Interviewer: The target is an archaeal metallo-beta-lactamase domain-containing protein.

Target sequence: MKVLDALFMFRGIGLCSNIYVFWTPGKKVVMIDTGNGASENSISEMFKKYSIPLRRIEYIFLTHSHEDHISGVKEVLLYSNPIIVAHENTFSHLERLIGKLDTSRLVRAVDGQVIKTEYGSFRIIYTPGHTLDSICILNEDLKALFTGDTVFTGGFYGRTDLPTGDLTQMRKSLSRLLSIKVKYMFPGHGPYLKGEDSIRKNISEALSAASMEESENEYPVII

Starting minibinder: MSKRSKKKLEVLEQYTPDEVIMLIKFNGKQKGRVKFLLKALFAKVGKEEEEEIKKKVEEAIKGAPKGQEAYKEFLKEYEEEKKK

The predicted pose of the binder on its target:
Amino acid sequence: MKVLDALFMFRGIGLCSNIYVFWTPGKKVVMIDTGNGASENSISEMFKKYSIPLRRIEYIFLTHSHEDHISGVKEVLLYSNPIIVAHENTFSHLERLIGKLDTSRLVRAVDGQVIKTEYGSFRIIYTPGHTLDSICILNEDLKALFTGDTVFTGGFYGRTDLPTGDLTQMRKSLSRLLSIKVKYMFPGHGPYLKGEDSIRKNISEALSAASMEESENEYPVII
Amino acid sequence: MSKRSKKKLEVLEQYTPDEVIMLIKFNGKQKGRVKFLLKALFAKVGKEEEEEIKKKVEEAIKGAPKGQEAYKEFLKEYEEEKKK
Repeated sequence: MKVLDALFMFRGIGLCSNIYVFWTPGKKVVMIDTGNGASENSISEMFKKYSIPLRRIEYIFLTHSHEDHISGVKEVLLYSNPIIVAHENTFSHLERLIGKLDTSRLVRAVDGQVIKTEYGSFRIIYTPGHTLDSICILNEDLKALFTGDTVFTGGFYGRTDLPTGDLTQMRKSLSRLLSIKVKYMFPGHGPYLKGEDSIRKNISEALSAASMEESENEYPVII
Repeated sequence: MSKRSKKKLEVLEQYTPDEVIMLIKFNGKQKGRVKFLLKALFAKVGKEEEEEIKKKVEEAIKGAPKGQEAYKEFLKEYEEEKKK
């Protein structure tokens, strides 16, 4: 589904990340996350449906190392040779999944790094908590925050009880995100959120919930 | 139901059934969370989809005793409401 002029959002089916695709005719493609690699979440089928050129993928940003976000990279590599931007630890997980990567096509994502594309400047925000390799990606021109599994619409935050998860880091990451003014929040699962005030309230709710996890928080957490 | 809980249920209407079932799977050890999610899920399930959704929920909570307990309690109330 086209959610902005040059941005498509493909909701995952089953245990599968949302897949974000920047494309307009005449420009290259930028992706954020790749889903779970299952046929029902096929990148080539989605691109074909919307006439998005599979052979023109310039960048893939990966929000973190979980398989439901990174597994579609194998499919993309059949058609394109993108630069893959991710935390260093995410590359280790990806190599375990699909084999050795061309290191000349990898960019280690670090906090504050900016990557310029045809769709604007993408700033990396290190947001550990769900995993030690979790990042958010801010498109500074659109004021659009891609949150992976750090925070979701509804005041939900990513679970911290899986390997490399850490609740204290999640609280710090959520608190840091509160200082960022954005027009859009595009999470790794579920619907996106529009509106600076609504997004601020949403992240504040997530932080409040994360601060009460041991005190019988009645609200669900997301992967 | 509290005002906060009603607001959260309304937000969950923006989630797809598959997304809510995924949430049930990953919150399966938390009885109260599973009941909350089941309420949201079955509020938007049509009669034609109900059996498929029930099977997916049962699979999602497989191996989660607290989630299975929550589902049995929810389903009893849900089926009683349908008879009325």

Every structure and binding effect discussed here is computed, not measured.

The first step makes S5M and L12K in the binder. S5 grazes target Y219, and L12 rests on target F156. How does binding shift, if at all?

Designer: It is predicted to shift downward, so the start remains our reference. Neither new residue holds a steady contact, and binder K8 loses its salt bridge to target E205. Lysine is probably a poor partner for the F156 ring.

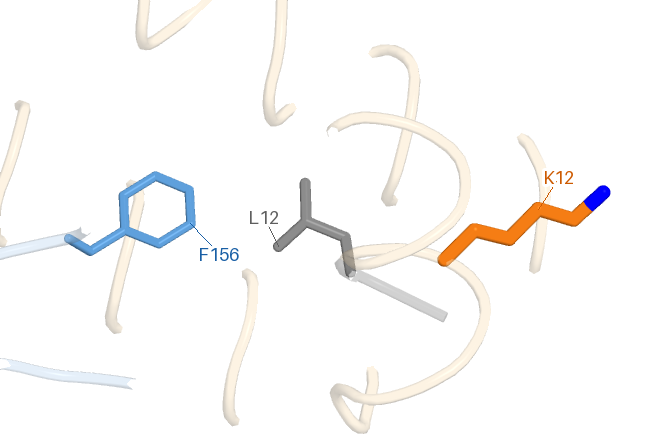
L12K beside target F156, with the old side chain gray, the new one orange and target residues blue. Here and below, any dashes link polar atoms that lie close in one sampled model; the discussion ignores those that don't recur across predictions.

Interviewer: Next come K8L and Q30R. K8 touches target G154, F156, Y219 and E205, while Q30 has no steady partner. Is binding lost?

Designer: No, a gain is predicted, and this becomes the reference. The binder repositions, with L8 against target G154 and F156, and R30 hydrogen-bonding to target Y157 and pairing with E213. Either the nonpolar packing or the new charge pair could be responsible.

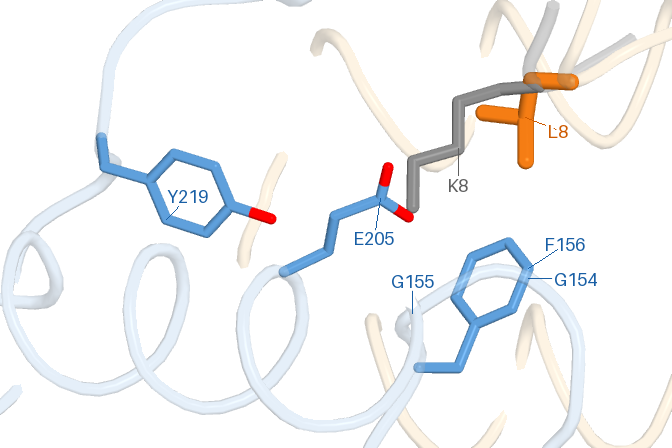
K8L with target G154, F156, E205 and Y219.

Interviewer: V11 sits on target T153, and R30 holds Y157 and E213. If V11I and R30Q were the only differences from the reference, would binding stay the same?

Designer: No, it is expected to fall sharply. I11 adds contact with target G154, but Q30 finds no partner. Losing arginine's reach and charge likely hurts, though isoleucine may contribute.

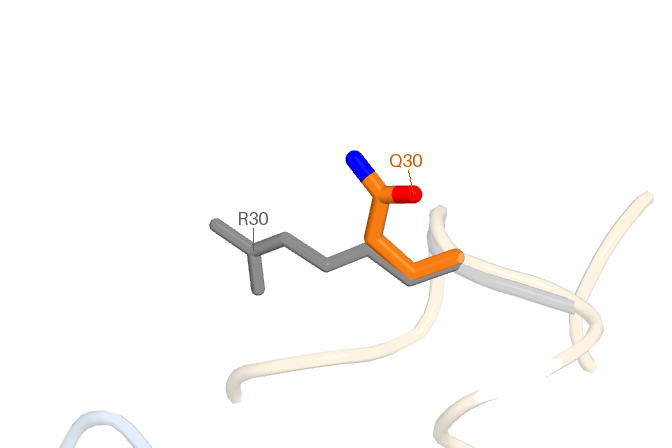
R30Q, with the old binder laid onto the new pose and no target residue close enough to draw.

Interviewer: How does binding shift with L8M and K29Q? L8 covers target G154 and F156, and K29 forms a salt bridge with target D161.

Designer: Downward, in the prediction. M8 reaches target F156, Y219 and P220, while Q29 loses the bridge. The pose moves and binder F26 leaves target H130 and D149, so the cost may be spread across the interface.

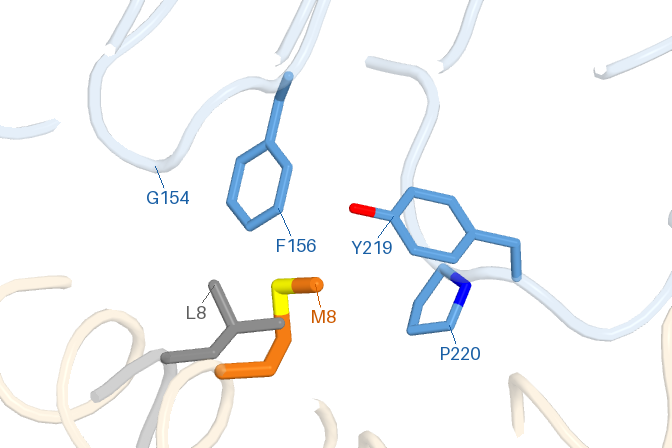
L8M with target G154, F156, Y219 and P220.

Interviewer: Is binding lost with S5N and Y15I? S5 brushes target I222. Y15 lies against target T153, G190 and P191, hydrogen-bonding to the T153 backbone.

Designer: Yes, predicted binding declines steeply. No reliable pose emerges, so I can't describe new contacts. I suspect a short, branched isoleucine cannot replace the flat ring against that surface.

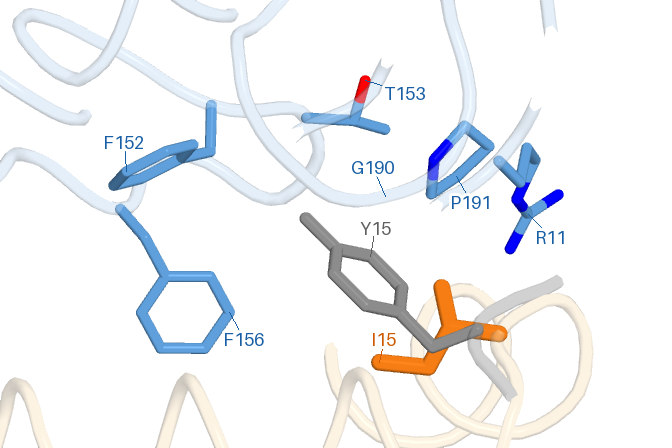
Y15I with target T153, G190 and P191.

Interviewer: Would binding stay the same with R30V and K31E? R30 engages target Y157 and E213, and K31 has no lasting contact.

Designer: No, it is computed to decrease. Neither replacement engages the target steadily, and the binder shifts. Valine can form neither of arginine's polar links, which may explain the decline.

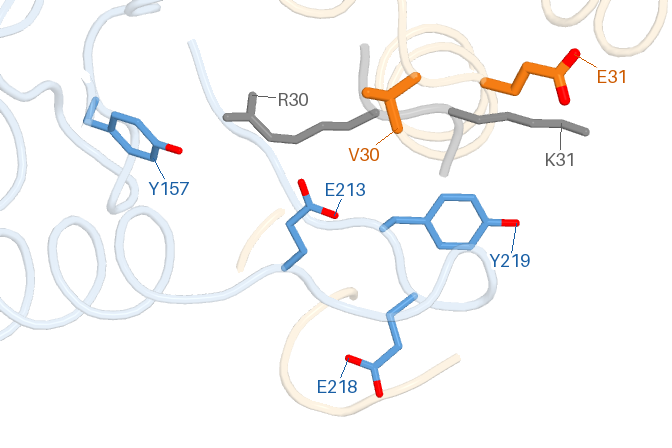
R30V and K31E with target Y157 and E213.

Interviewer: Now K7E and F26Q. K7 has no steady partner, while F26 lies among target H130, D149, F152, G158 and R159. Which way does binding move?

Designer: Upward, by prediction, and both substitutions enter the reference. Q26 hydrogen-bonds to target D149 and the R159 backbone while still touching F152, and binder K29 gains a bridge to target E213. An amide plausibly suits this partly polar site. E7 stays unpartnered, but I can't exclude an effect of its charge.

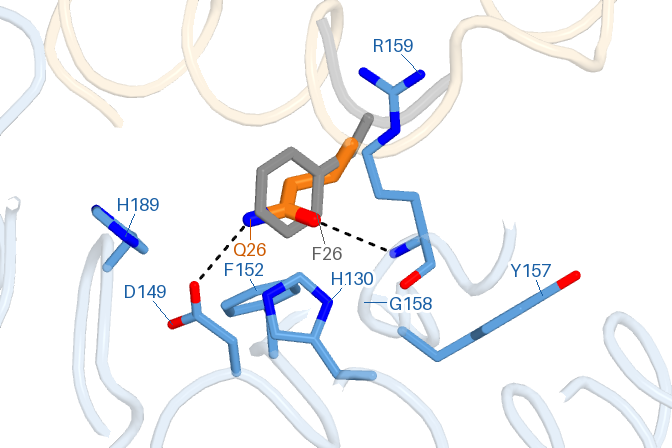
F26Q with target D149, F152 and R159.

Interviewer: Is binding lost with L8K and M22K? L8 contacts target G154 and F156, and M22 nestles against target L15 and H189.

Designer: Yes, modelled binding declines. K8 hydrogen-bonds to the target's G154 backbone and K22 pairs with target D68, but their contacts with F156 and L15 go. The new polar links probably don't repay the lost packing and the cost of stripping water from charges.

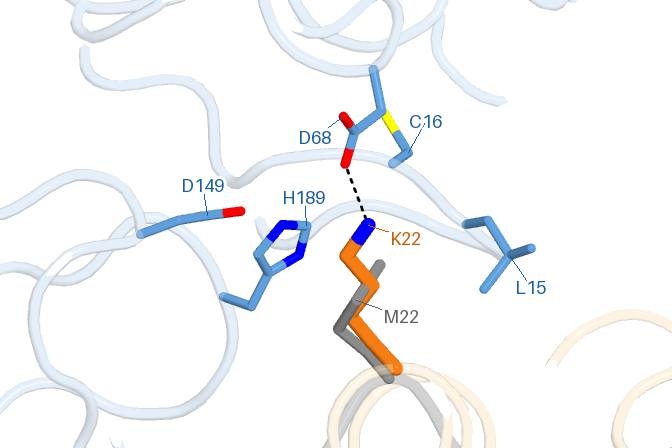
M22K with target L15, D68 and H189.

Interviewer: Q26 bonds to target D149 and R159, and K29 contacts target D161 and E213. Would Q26M and K29E leave binding unchanged?

Designer: Yes, it is predicted to stay about the same, and we keep the reference. M26 fits against target H130, D149, F152 and G158, while E29 only skims R159 and D161. Packing may compensate for hydrogen bonds here, and the lysine's salt bridge looks dispensable.

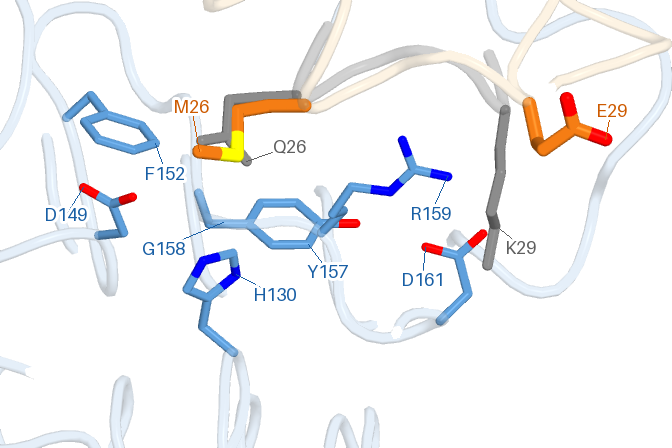
Q26M and K29E with target H130, D149, F152, R159 and D161.

Interviewer: How does binding respond to V11M and D18V? V11 touches target T153, and D18 hydrogen-bonds to the target's G14 backbone.

Designer: The prediction drops heavily. M11 still touches T153, and V18 meets target G14 and L15 without the hydrogen bond. Binder Y15 also loses its packing on T153. The missing bond or the longer residue at 11 could be the cause.

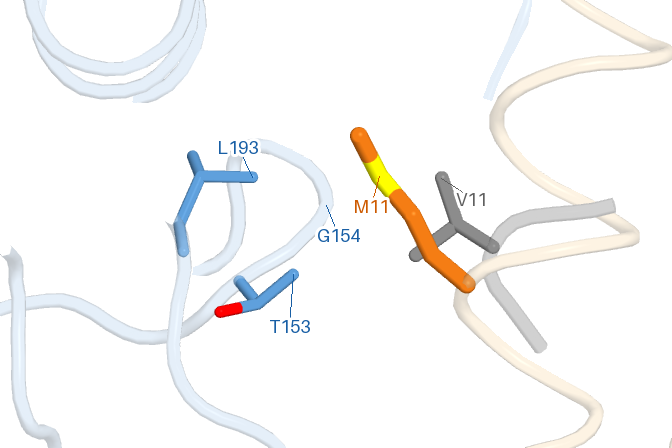
V11M with target T153, G154 and L193.

Interviewer: Is binding lost with L23M and R30Y? L23 spans target F152 and F156, and R30 holds target Y157 and E213.

Designer: Yes, a decline is expected. M23 keeps only F156, and Y30 hydrogen-bonds to target E214 instead. The pose shifts, and binder Q26 loses its bond to target D149. A neutral hydrogen bond may be a poor exchange for the charge pair.

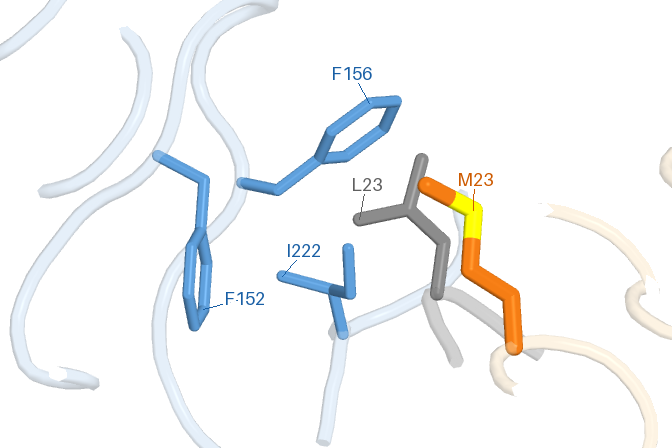
L23M with target F152, F156 and I222.

Interviewer: Would binding hold with L12V and M22R? L12 leans on target F156, and M22 on target L15 and H189.

Designer: No, it is computed to decrease greatly. V12 still reaches F156. R22 bridges to target D68 and D149 and bonds to H189, but leaves L15, while binder Q26 loses its bond to D149. As with lysine, a positive charge here seems to cost more than its salt bridges return.

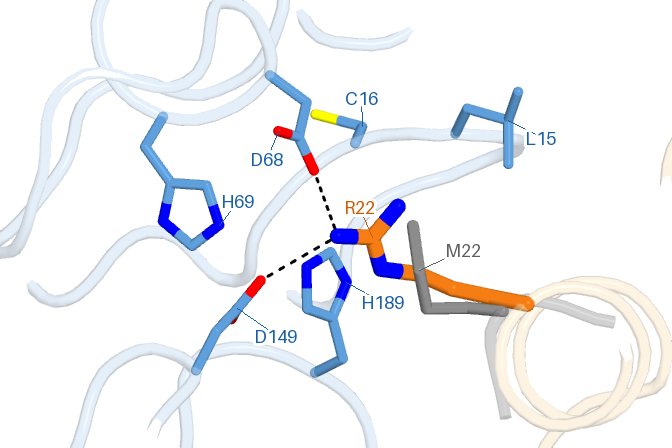
M22R with target L15, D68, D149 and H189.

Interviewer: Take Q14I and Y15F. Q14 touches target P191 and bonds through its backbone to target R11. Y15 covers target T153, G190 and P191, with a hydrogen bond to T153. Does binding shift?

Designer: Not appreciably in the prediction, so the reference stays. I14 keeps both contacts, and F15 keeps the packing without the hydrogen bond. That suggests the ring matters more than its hydroxyl.

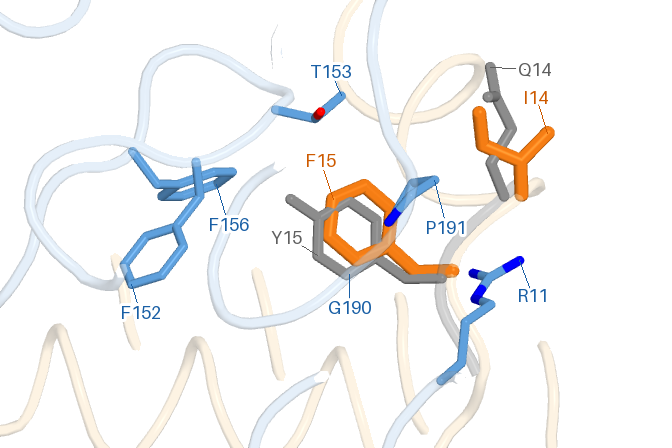
Y15F and Q14I with target R11, T153, G190 and P191.

Interviewer: Is binding lost with V11T and E19R? V11 meets target T153, while E19 pairs with target R11 and touches G190.

Designer: Yes, the predicted loss is large. T11 retains T153, but R19 gives up the salt bridge and settles against target H189. The binder moves, and its D18 leaves target G14. Reversing the charge opposite an arginine is the likelier culprit.

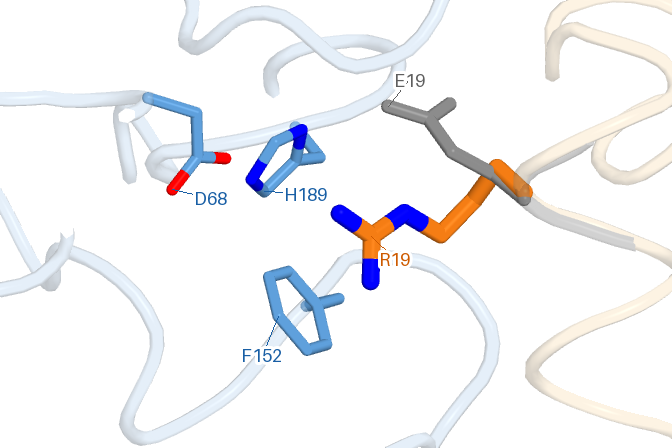
E19R with target D68, F152 and H189, the old binder laid onto the new pose.

Interviewer: Would binding stay the same with E19K and R30E? Those positions currently form salt bridges with target R11 and E213, respectively.

Designer: No, it is expected to fall a long way. K19 hydrogen-bonds to target H189 and the backbones of G12, G14 and C16, and E30 still bonds to target Y157. Both salt bridges vanish, though, so matching charges apparently matters more than adding hydrogen bonds.

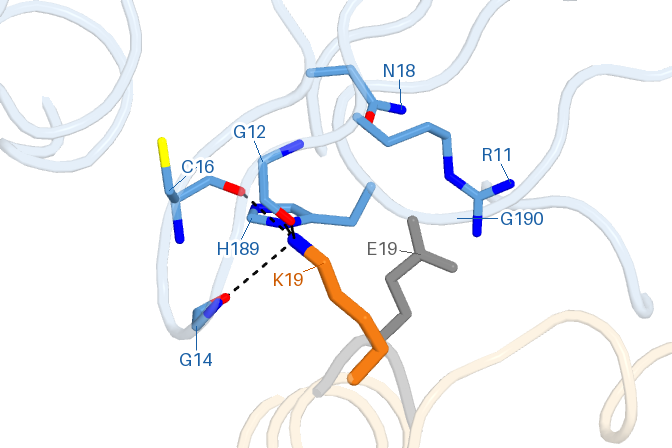
E19K with target R11, G12, G14, C16 and H189.

Interviewer: How does binding shift with Y15W and D18L? Y15 sits on target T153, G190 and P191, and D18 bonds to the target's G14 backbone.

Designer: Far downward, as modelled. W15 extends to target F152 and H189, and L18 still touches G14, but both hydrogen bonds go. Since phenylalanine is tolerated at 15, I suspect tryptophan's bulk or the loss of aspartate.

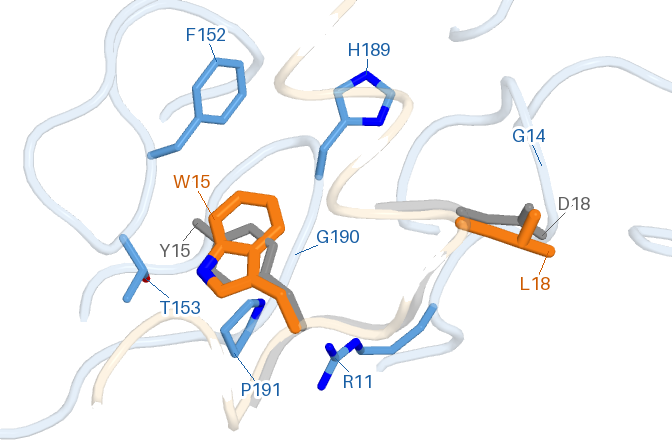
Y15W and D18L with target G14, F152, T153, H189 and P191.

Interviewer: Is binding lost with E19P and K25M? E19 pairs with target R11, and K25 makes a backbone hydrogen bond with target R159.

Designer: Yes, predicted binding declines severely. P19 only grazes target H189, M25 hardly meets R159, and binder R30 loses its bond to target Y157 as the pose shifts. Proline removes the negative charge and may also distort the binder's second helix.

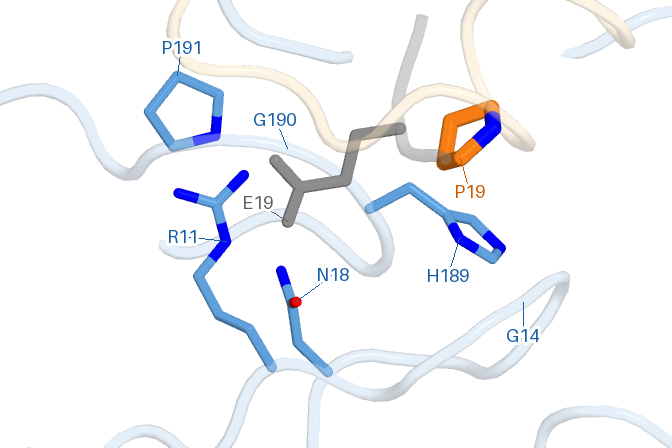
E19P with target R11, H189 and G190.

Interviewer: Would binding stay the same with Q14V and L23F? Q14 contacts target R11 and P191, and L23 lies on target F152 and F156.

Designer: No, a large decrease is predicted. V14 preserves its contacts, but F23 has no steady partner, and the displaced binder loses the bond from D18 to target G14. The ring may be too bulky to sit where leucine does.

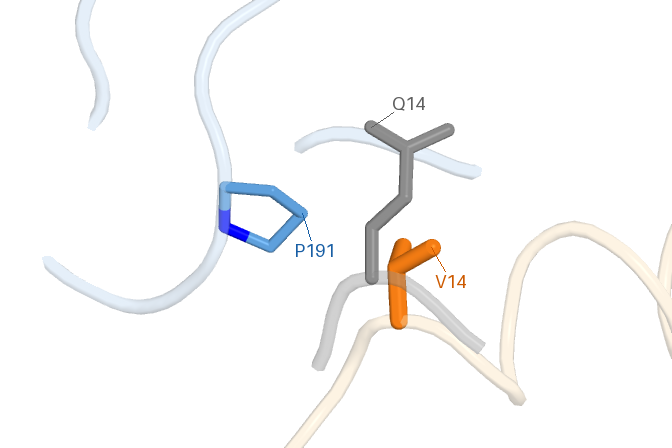
Q14V with target P191.

Interviewer: Which design is best overall?

Designer: The reference carrying K7E, K8L, F26Q and Q30R. It is predicted to bind far better than the start, with a confidently modelled interface.

Final sequence: MSKRSKELLEVLEQYTPDEVIMLIKQNGKRKGRVKFLLKALFAKVGKEEEEEIKKKVEEAIKGAPKGQEAYKEFLKEYEEEKKK

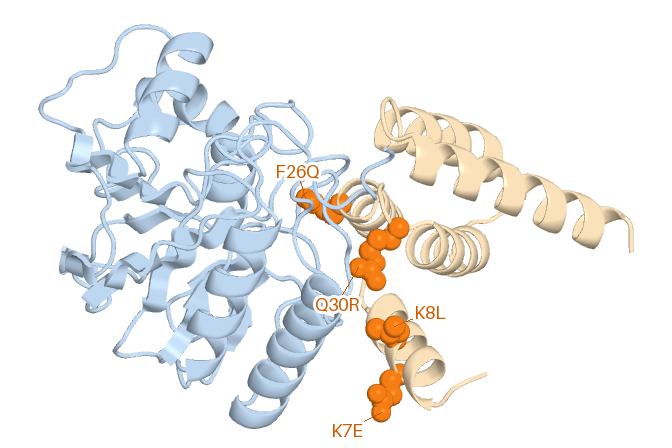
The final complex, with the target pale blue, the binder pale orange and side chains that differ from the start as orange spheres.

Interviewer: What does this target want from a binder?

Designer: Substitutions come in pairs, so individual preferences are inferences. The predictions favor leucines at binder positions 8, 12 and 23 around target F156, valine at 11 on target T153, and methionine at 22 against target L15 and H189. Position 15 suits tyrosine or phenylalanine over target G190 and P191.

Around that packing, they favor binder D18 at the target's G14 backbone, binder E19 opposite target R11, and binder R30 reaching target Y157 and E213. Position 26 accepts glutamine or methionine beside target D149 and F152.

They disfavor positive charges at binder positions 12, 19 and 22, larger rings at 15 and 23, and trading away the polar links at 18, 19 or 30 for other contacts.